# Editing a nanobody against Hfq

The target is host factor Hfq from Caballeronia hypogeia: MNQSYADIQSEFLRTLVEKQTPIWVFLVNGIKLTGVVASFDQYVLSIHSPSGTQIVYKNAVSTVIEQHIRPGRNTPR

The starting binder is a nanobody: QVQLVESGGGLVQAGGSLRLSCGASGTTETLFPMGWYRQASGKQRELVASIFSTGTTVYADSVKGRFTISRDNAKNTVYLQMNSLKPEDTAVYYCKALLYLGDEWYRYWGQGTQVTVSS

This is the structural model for those sequences.
């Protein structure tokens, strides 16, 4: 057993980076951020959005949720 | 109407190089991020490289050191320089872009360009 429990967060974040999918990040202070995870390490996430790049400290995060993405017009199947 | 058009694919010998281009039209908004995915026959589509409008890049481990992604924000165009090509790089390469508009994220795919690396 278990190092797999310690890896759940990393596995989820790694998947988000591979998918390049938008997320909501809910901070413990009530602020909500959106963007794409470019990278992460033990302490921080690098979140990129059109408004800029944010380093988000993991200890300030309450929840991370994958956001719905709409297919754009003229999207191939 | 946003459209992504890839170019630069083809047949090349192992060890060779190719440069892919993907131009976006139909929007004045900065697309974010833009990147390349590839799909080999019988496999799932996978990330190859992605670049953010800030210049930050993400690469798949299998291509680090061999591929370089770059971006011209003024043209909403991304380039993928592929060096030291291997037969396992053979795939259809798709350009992907995201647009954040009206509190919604939209995803666009190109139609794909074939890259074939012969031994």
């Amino acid at each position: 057993m278990n190092q797999s429990y310690a890896d759940i967060q990393s596995e989820f974040l790694r998947t988000l980076v591979e998918k390049q999918t938008p997320i909501w990040v809910f901070l413990v202070n009530g602020i909500k951020l959106t963007g794409v995870v470019a990278s992460f390490d033990q302490y921080v996430l690098s979140i990129h959005s059109p408004s800029g790049t944010q380093i988000v400290y993991k200890n300030a995060v309450s929840t991370v949720i994958e956001q719905h993405i709409r297919p754009g017009r003229n999207t191939p199947r | 109407q946003v459209q992504l058009v890839e170019s630069g694919g083809g047949l090349v010998q192992a060890g060779g190089s190719l440069r892919l281009s993907c131009g976006a039209s139909g929007t004045t908004e900065t697309l974010f991020p833009m990147g390349w995915y590839r799909q080999a026959s019988g496999k799932q589509r996978e990330l190859v490289a992605s670049i953010f409008s800030t210049g930050t890049t993400v690469y798949a481990d299998s291509v680090k050191g061999r591929f370089t992604i770059s971006r011209d924000n003024a043209k909403n165009t991304v380039y993928l320089q592929m060096n030291s090509l291997k037969p396992e790089d053979t795939a259809v390469y798709y350009c992907k872009a995201l647009l954040y508009l009206g509190d919604e994220w939209y995803r666009y795919w190109g139609q794909g360009t074939q890259v074939t690396v012969s031994s």

The site spans the target's E18 to P22, strand residues T34 to A38 and H48, nearby P50, and a loop running onward from Q67. The binder's CDR1 and CDR2 cover the H48 side, its framework meets E18 to Q20, and CDR3 reaches from P22 along the loop.

Numbering is sequential along each chain, with no antibody scheme. Nothing here is measured: every structure and outcome is a computed prediction. Each variant edits the working design, the best binder so far.

## 1. K96F + Y106Q + R107N

In CDR3, K96 hydrogen-bonds to the target's K19 backbone, Y106 rests on R70 and G72, and R107 pairs its backbone with theirs. Following these edits, the binder is predicted to hold about as tightly as before.

F96 leans on the target's Q20, Q106 only grazes the loop, and N107 keeps the backbone bonds while adding I69. Gains and losses may cancel. The start remains the working design.

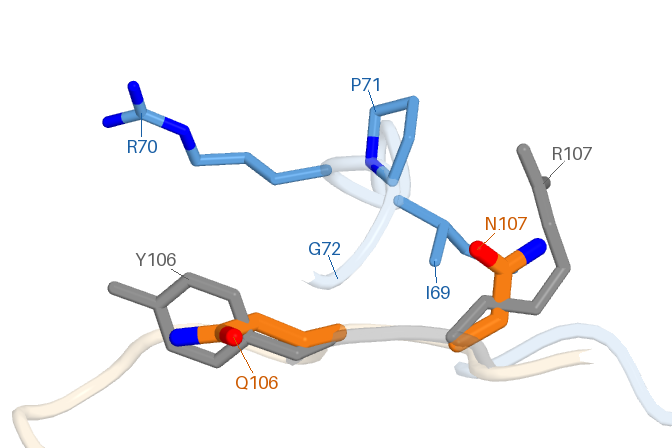
R107N and Y106Q beside the target's I69 to G72, with old side chains gray, new ones orange and target residues blue. Dashes in these pictures mark polar contacts in a single prediction; the text counts only contacts that most of the models share.

## 2. V58I + R107Q

V58 in CDR2 touches the target's A38, and R107 makes its backbone bonds. Grafting on these edits leaves the predicted grip about unchanged.

I58 also reaches the target's V17, and Q107 meets I69. The backbone bonds to R70 and G72 go, as does binder E104's salt bridge to R70, so the added packing may compensate. Neither edit is kept.

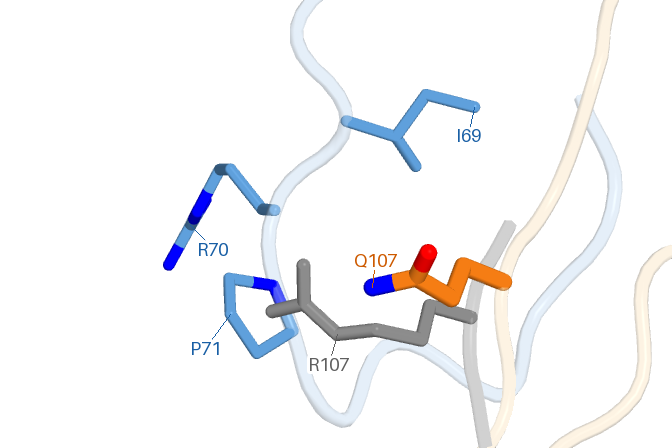
R107Q beside the target's I69, R70 and P71.

## 3. E104D + Y108W

In CDR3, E104 forms a salt bridge with the target's R70, and Y108 lies against G72. Given these edits, the variant is expected to surpass the working design.

The shorter D104 preserves the bridge, while W108 covers both G72 and T75. The broader ring plausibly helps, though neither edit is tested alone. Both carry forward.

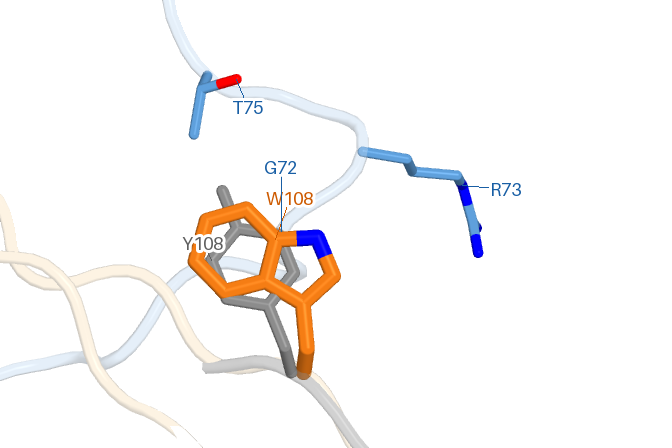
Y108W with the target's G72, R73 and T75.

## 4. L99I + Y106R

L99 in CDR3 has no lasting contact, while Y106 now lies along the target's R70, G72 and N74 to P76. If these edits go ahead, the working design is predicted to remain the better binder.

I99 is equally uninvolved. R106 touches only R70, bringing two positive charges together, and binder D104 and W105 lose contacts too. Repulsion is a likely contributor.

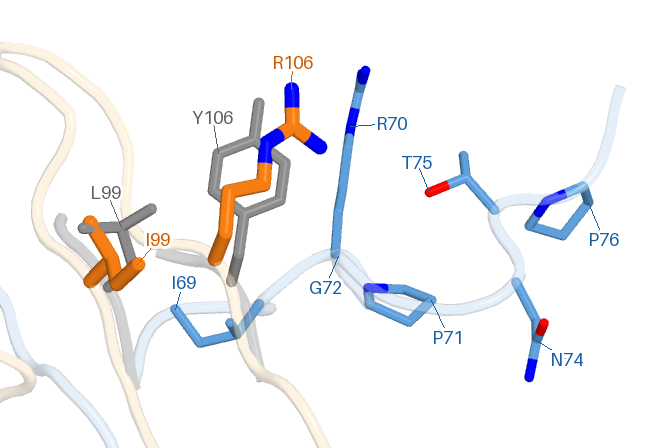
Y106R and L99I near the target's I69 to G72 and N74 to P76.

## 5. L31S + W108H

L31 in CDR1 makes no steady contact, and W108 covers the target's G72 and T75. With these edits introduced, predicted affinity falls, and both are dropped.

S31 picks up the target's P50, but H108 loses T75. The smaller ring probably covers too little of the loop.

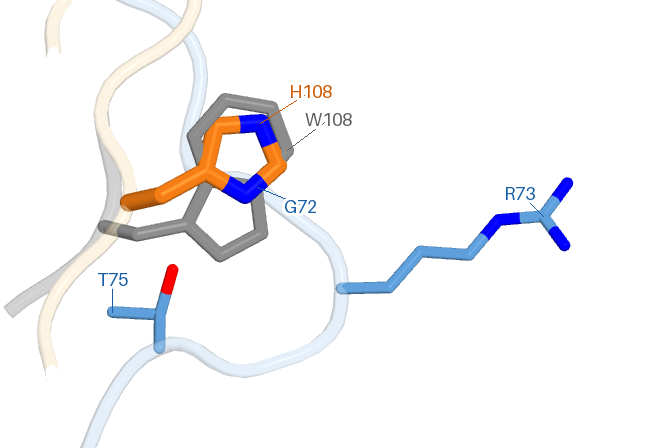
W108H with the target's G72, R73 and T75.

## 6. L98A + R107M

L98 in CDR3 sits against the target's P22, while R107 bonds to the loop backbone. Following these edits, the binder is predicted to hold far less tightly, so neither stays.

M107 keeps those bonds, but A98 no longer reaches P22 and binder W105 loses Q67. Small gains along the loop evidently do not compensate. Since position 107 has tolerated other residues, the missing leucine is the likelier cause.

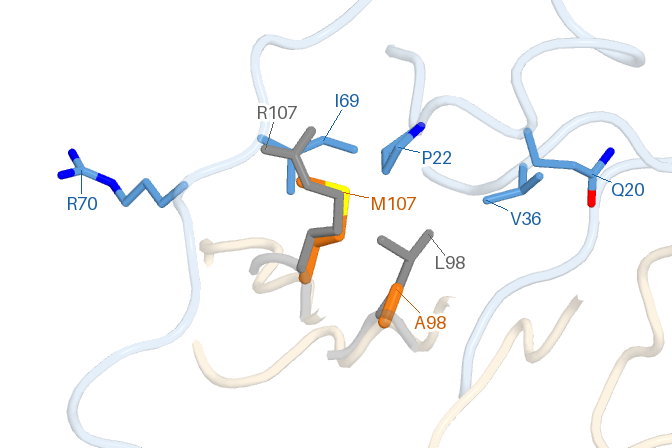
R107M and L98A near the target's Q20, P22, V36, I69 and R70.

## 7. L98W + W105L

Both old residues touch the target's P22. W105 also contacts G35 and V36 and hydrogen-bonds to T34, Q67 and the R70 backbone. Grafting on this pair greatly loosens the predicted grip, and it is discarded.

No reliable bound structure emerges, so new contacts cannot be read. Tryptophan may crowd position 98, and leucine can supply neither W105's broad face nor its ring NH.

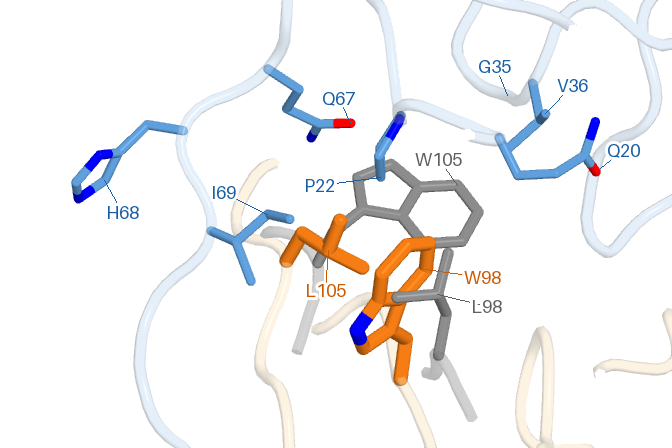
W105L and L98W near the target's Q20, P22, G35, V36 and Q67.

## 8. T30I + T54D

T30 in CDR1 has no regular partner, and T54 in CDR2 only brushes the target's H48 and T53. Given these edits, the variant is expected to outdo the working design.

D54 hydrogen-bonds to the target's T53, whose hydroxyl suits a carboxylate. That is the visible gain, although I30 could act indirectly without touching the target. Both are kept.

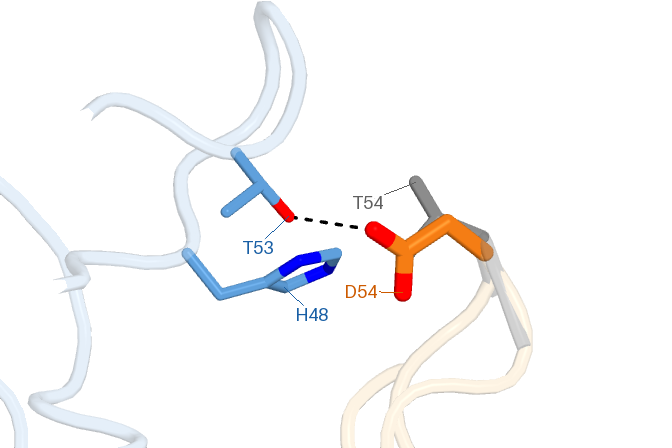
T54D with the target's H48 and T53.

## 9. D54S + Y100W

D54 bonds to the target's T53, and Y100 in CDR3 rests on T34 and P50. If these edits go ahead, the unchanged working design should bind better, according to the prediction.

S54 bonds to the target's H48 instead, and W100 adds W24 to the tyrosine's partners. These contacts do not readily explain the decline.

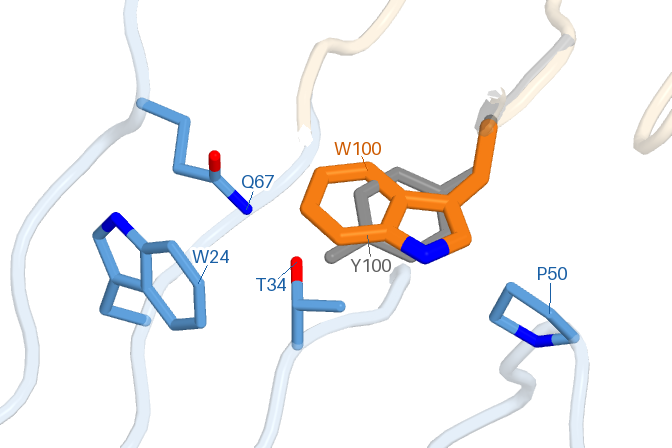
Y100W with the target's W24, T34, P50 and Q67.

## 10. D54Y + D103H

D54 holds the target's T53, while D103 in CDR3 skims Q67. With these edits introduced, computed affinity drops, and the working design stands.

Y54 trades T53 for the target's G52 and a bond to the P50 backbone, and H103 finds no partner. Removing two negative charges near an arginine-rich target may contribute.

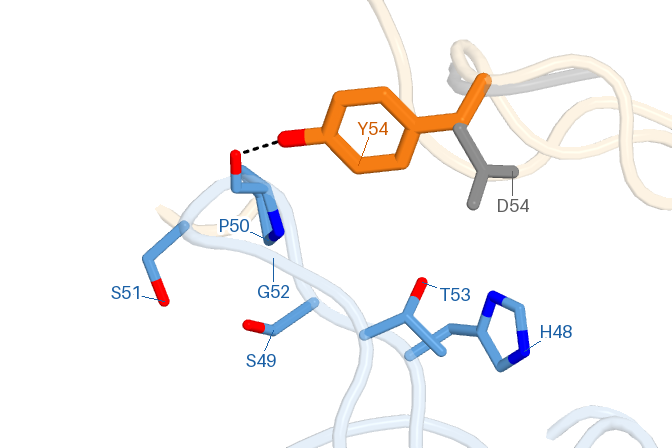
D54Y beside the target's H48 to T53.

## 11. S50F + L98F

The binder's S50 in CDR2 hydrogen-bonds to the target's Q20, and L98 touches P22. Following these edits, predicted binding is far weaker, and both are set aside.

The model settles on no dependable complex. Two bulky rings may overfill the space around Q20 and P22, and phenylalanine cannot make the serine's hydrogen bond.

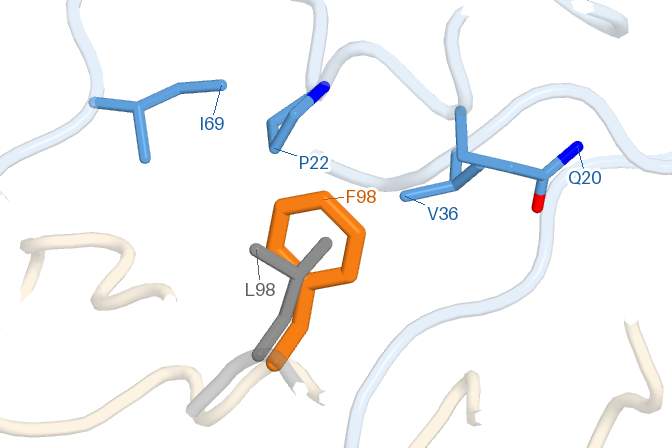
L98F near the target's Q20, P22, V36 and I69.

## 12. F32Y + Y100G

F32 in CDR1 lies on the target's H48, S49 and P50, while Y100 covers T34 and P50. Grafting on these edits sharply weakens the predicted grip, so neither is retained.

Y32 keeps its contacts and adds a bond to the S49 backbone. G100 hardly reaches P50, making the lost ring, and perhaps a floppier CDR3, the probable cause.

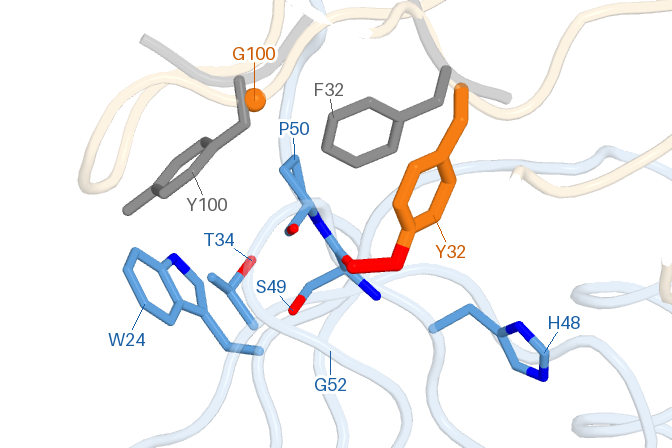
F32Y and Y100G near the target's W24, T34, H48, S49 and P50.

## 13. P33L + L99Q + Y100W

P33 in CDR1 grazes the target's Q20 and V36, L99 has no steady partner, and Y100 covers T34 and P50. Given these edits, the variant is expected to beat the working design, and all three carry forward.

The edited residues gain no partners, but their neighbors shift. Binder F32 gains the target's V36, V58 gains Q20 and W105 swaps G35 for P50, while Y106 loses G72. The interface may simply seat better. Y100W also appears in weaker variant 9, so it cannot claim the credit alone.

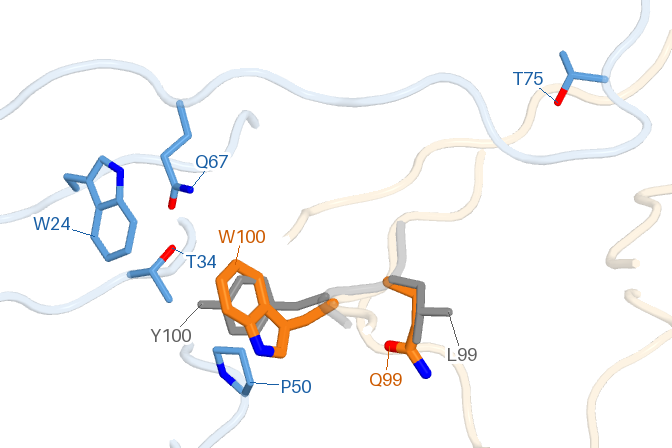
Y100W and L99Q near the target's W24, T34, P50, Q67 and T75.

## 14. F52M + D54S + T56I

In CDR2, F52 spans the target's V36, A38 and H48. D54 now bonds to both H48 and T53, and T56 to H48. If these edits go ahead, the working design keeps its predicted lead.

M52 loses V36, though binder L33 picks it up. S54 and I56 make neither residue's former bonds, with I56 resting on the target's T53. Losing both the ring and the polar partners around H48 probably hurts.

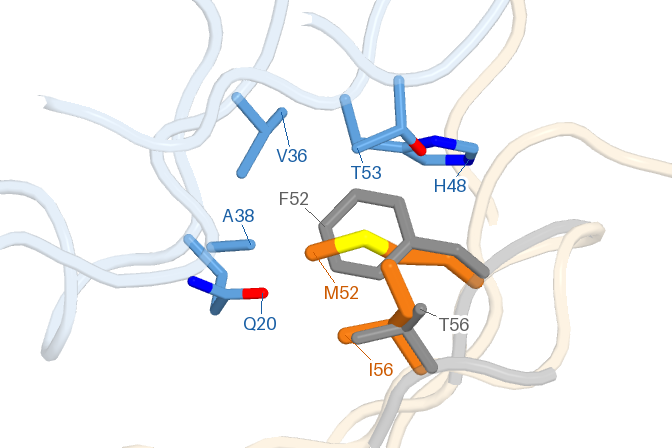
F52M and T56I near the target's V36, A38, H48 and T53.

## 15. D54S + G102D

D54 bonds to the target's H48 and T53, while G102 in CDR3 has no lasting contact. With these edits introduced, predicted affinity holds about steady, and neither is adopted.

S54 merely brushes H48, and D102 finds no partner. The aspartate's bonds seem dispensable here, unless the relocated negative charge compensates.

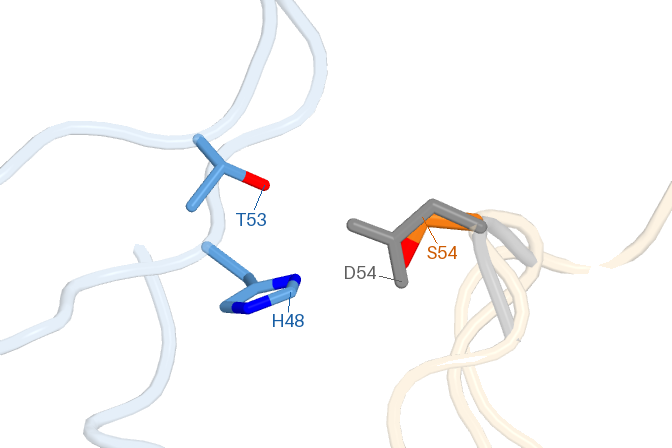
D54S with the target's H48 and T53.

## 16. F52L + Y106D + R107Q

F52 spans the target's V36, A38 and H48, Y106 touches R70, and R107 contacts I69 and bonds to the loop backbone. Following these edits, the binder is predicted to hold less tightly, so they are dropped.

L52 loses A38, D106 scarcely meets I69, and Q107 bonds to the I69 backbone instead of R70 and G72. Binder D104's salt bridge and D54's bond to T53 also disappear. The cost may be spread across both regions.

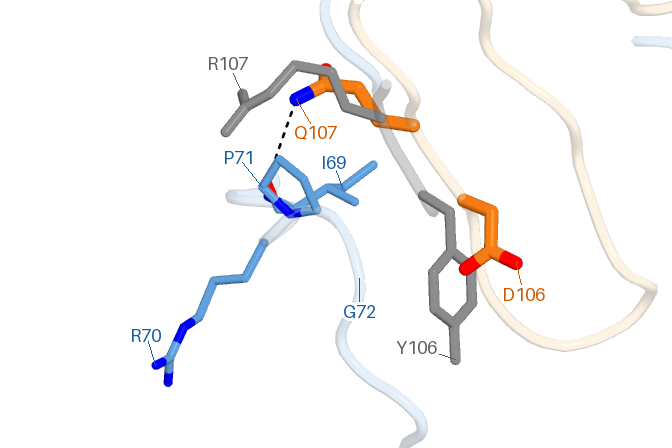
R107Q and Y106D beside the target's I69 to G72.

## 17. F52L + T56A

F52 and T56 both contact the target's H48, the threonine through a hydrogen bond. Grafting on these edits loosens the predicted grip, and the working design stays.

L52 again misses A38, A56 barely reaches H48, and binder L47, S50 and K96 lose contacts with the target's Q20. Smaller side chains probably support this face less well.

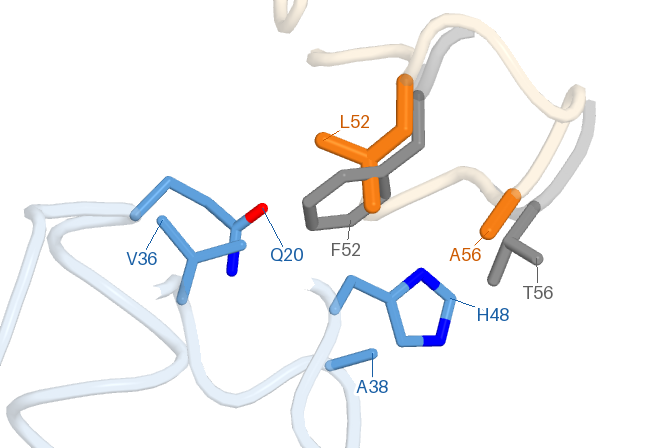
F52L and T56A near the target's Q20, V36, A38 and H48.

## 18. S53D + G102D

Neither the binder's S53 in CDR2 nor G102 touches the target consistently. Given these edits, the variant is expected to roughly equal the working design, which is retained.

Both aspartates also lack steady partners, suggesting that extra negative charge alone offers little.

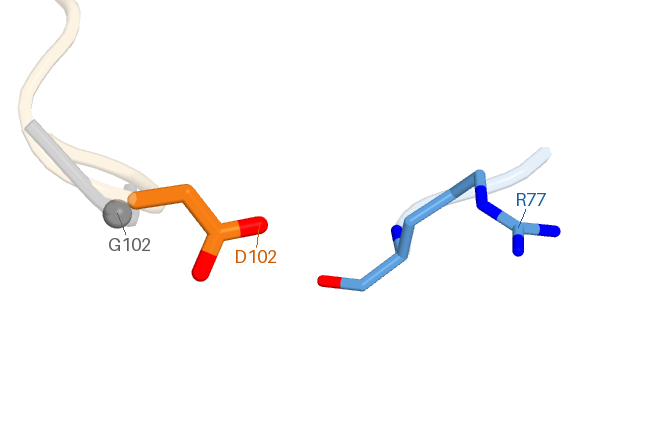
G102D with the target's R77.

## 19. D54N + W105A + R107N

D54 bonds to the target's H48 and T53. W105 contacts P22 and P50 and bonds to T34 and Q67, and both it and R107 pair with the loop backbone. If these edits go ahead, the working design is predicted to be much the better binder.

N54 retains T53 and N107 keeps its contacts, but A105 holds only P22 and the R70 backbone. Binder W100 gains P22, G35 and Q67, apparently an inadequate substitute. With positions 54 and 107 tolerant elsewhere, losing W105 is the likeliest cause.

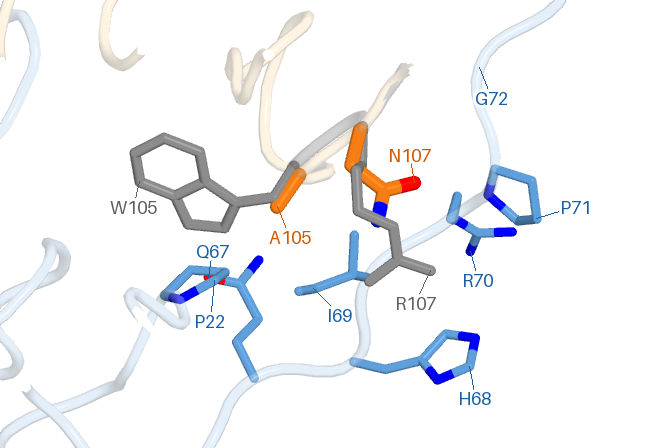
W105A and R107N near the target's P22 and Q67 to G72.

## What this target wants

The best design overall is variant 13: QVQLVESGGGLVQAGGSLRLSCGASGTTEILFLMGWYRQASGKQRELVASIFSDGTTVYADSVKGRFTISRDNAKNTVYLQMNSLKPEDTAVYYCKALQWLGDDWYRWWGQGTQVTVSS

It carries T30I + P33L + T54D + L99Q + Y100W + E104D + Y108W and is predicted to bind far better than the start, with moderate confidence in the modelled interface.

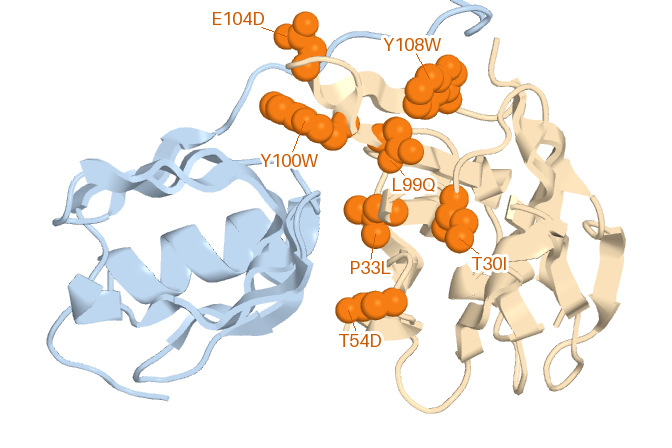
The final complex, with the target pale blue, the binder pale orange and side chains changed from the start as orange spheres.

Because edits always come in groups, each position's preference is an inference. The predictions most strongly favor a CDR3 core of leucine at 98 against the target's P22, tryptophan at 105 between P22, T34, P50 and Q67, and an aromatic ring at 100 over T34 and P50.

On the target's V36, A38 and H48, they favor the binder's F52, with F32 alongside and small polar residues at 54 and 56. The binder's S50 suits the target's Q20. Along the loop, they favor a broad ring at 108 and retain an acid at 104 facing R70, while 107 works largely through its backbone and tolerates some substitution.

The predictions argue against shrinking 100 or 105, resizing 98, adding bulk near the target's Q20 and P22, replacing F52 with a nonaromatic residue, or placing a charge at 106, especially a positive one beside the target's R70.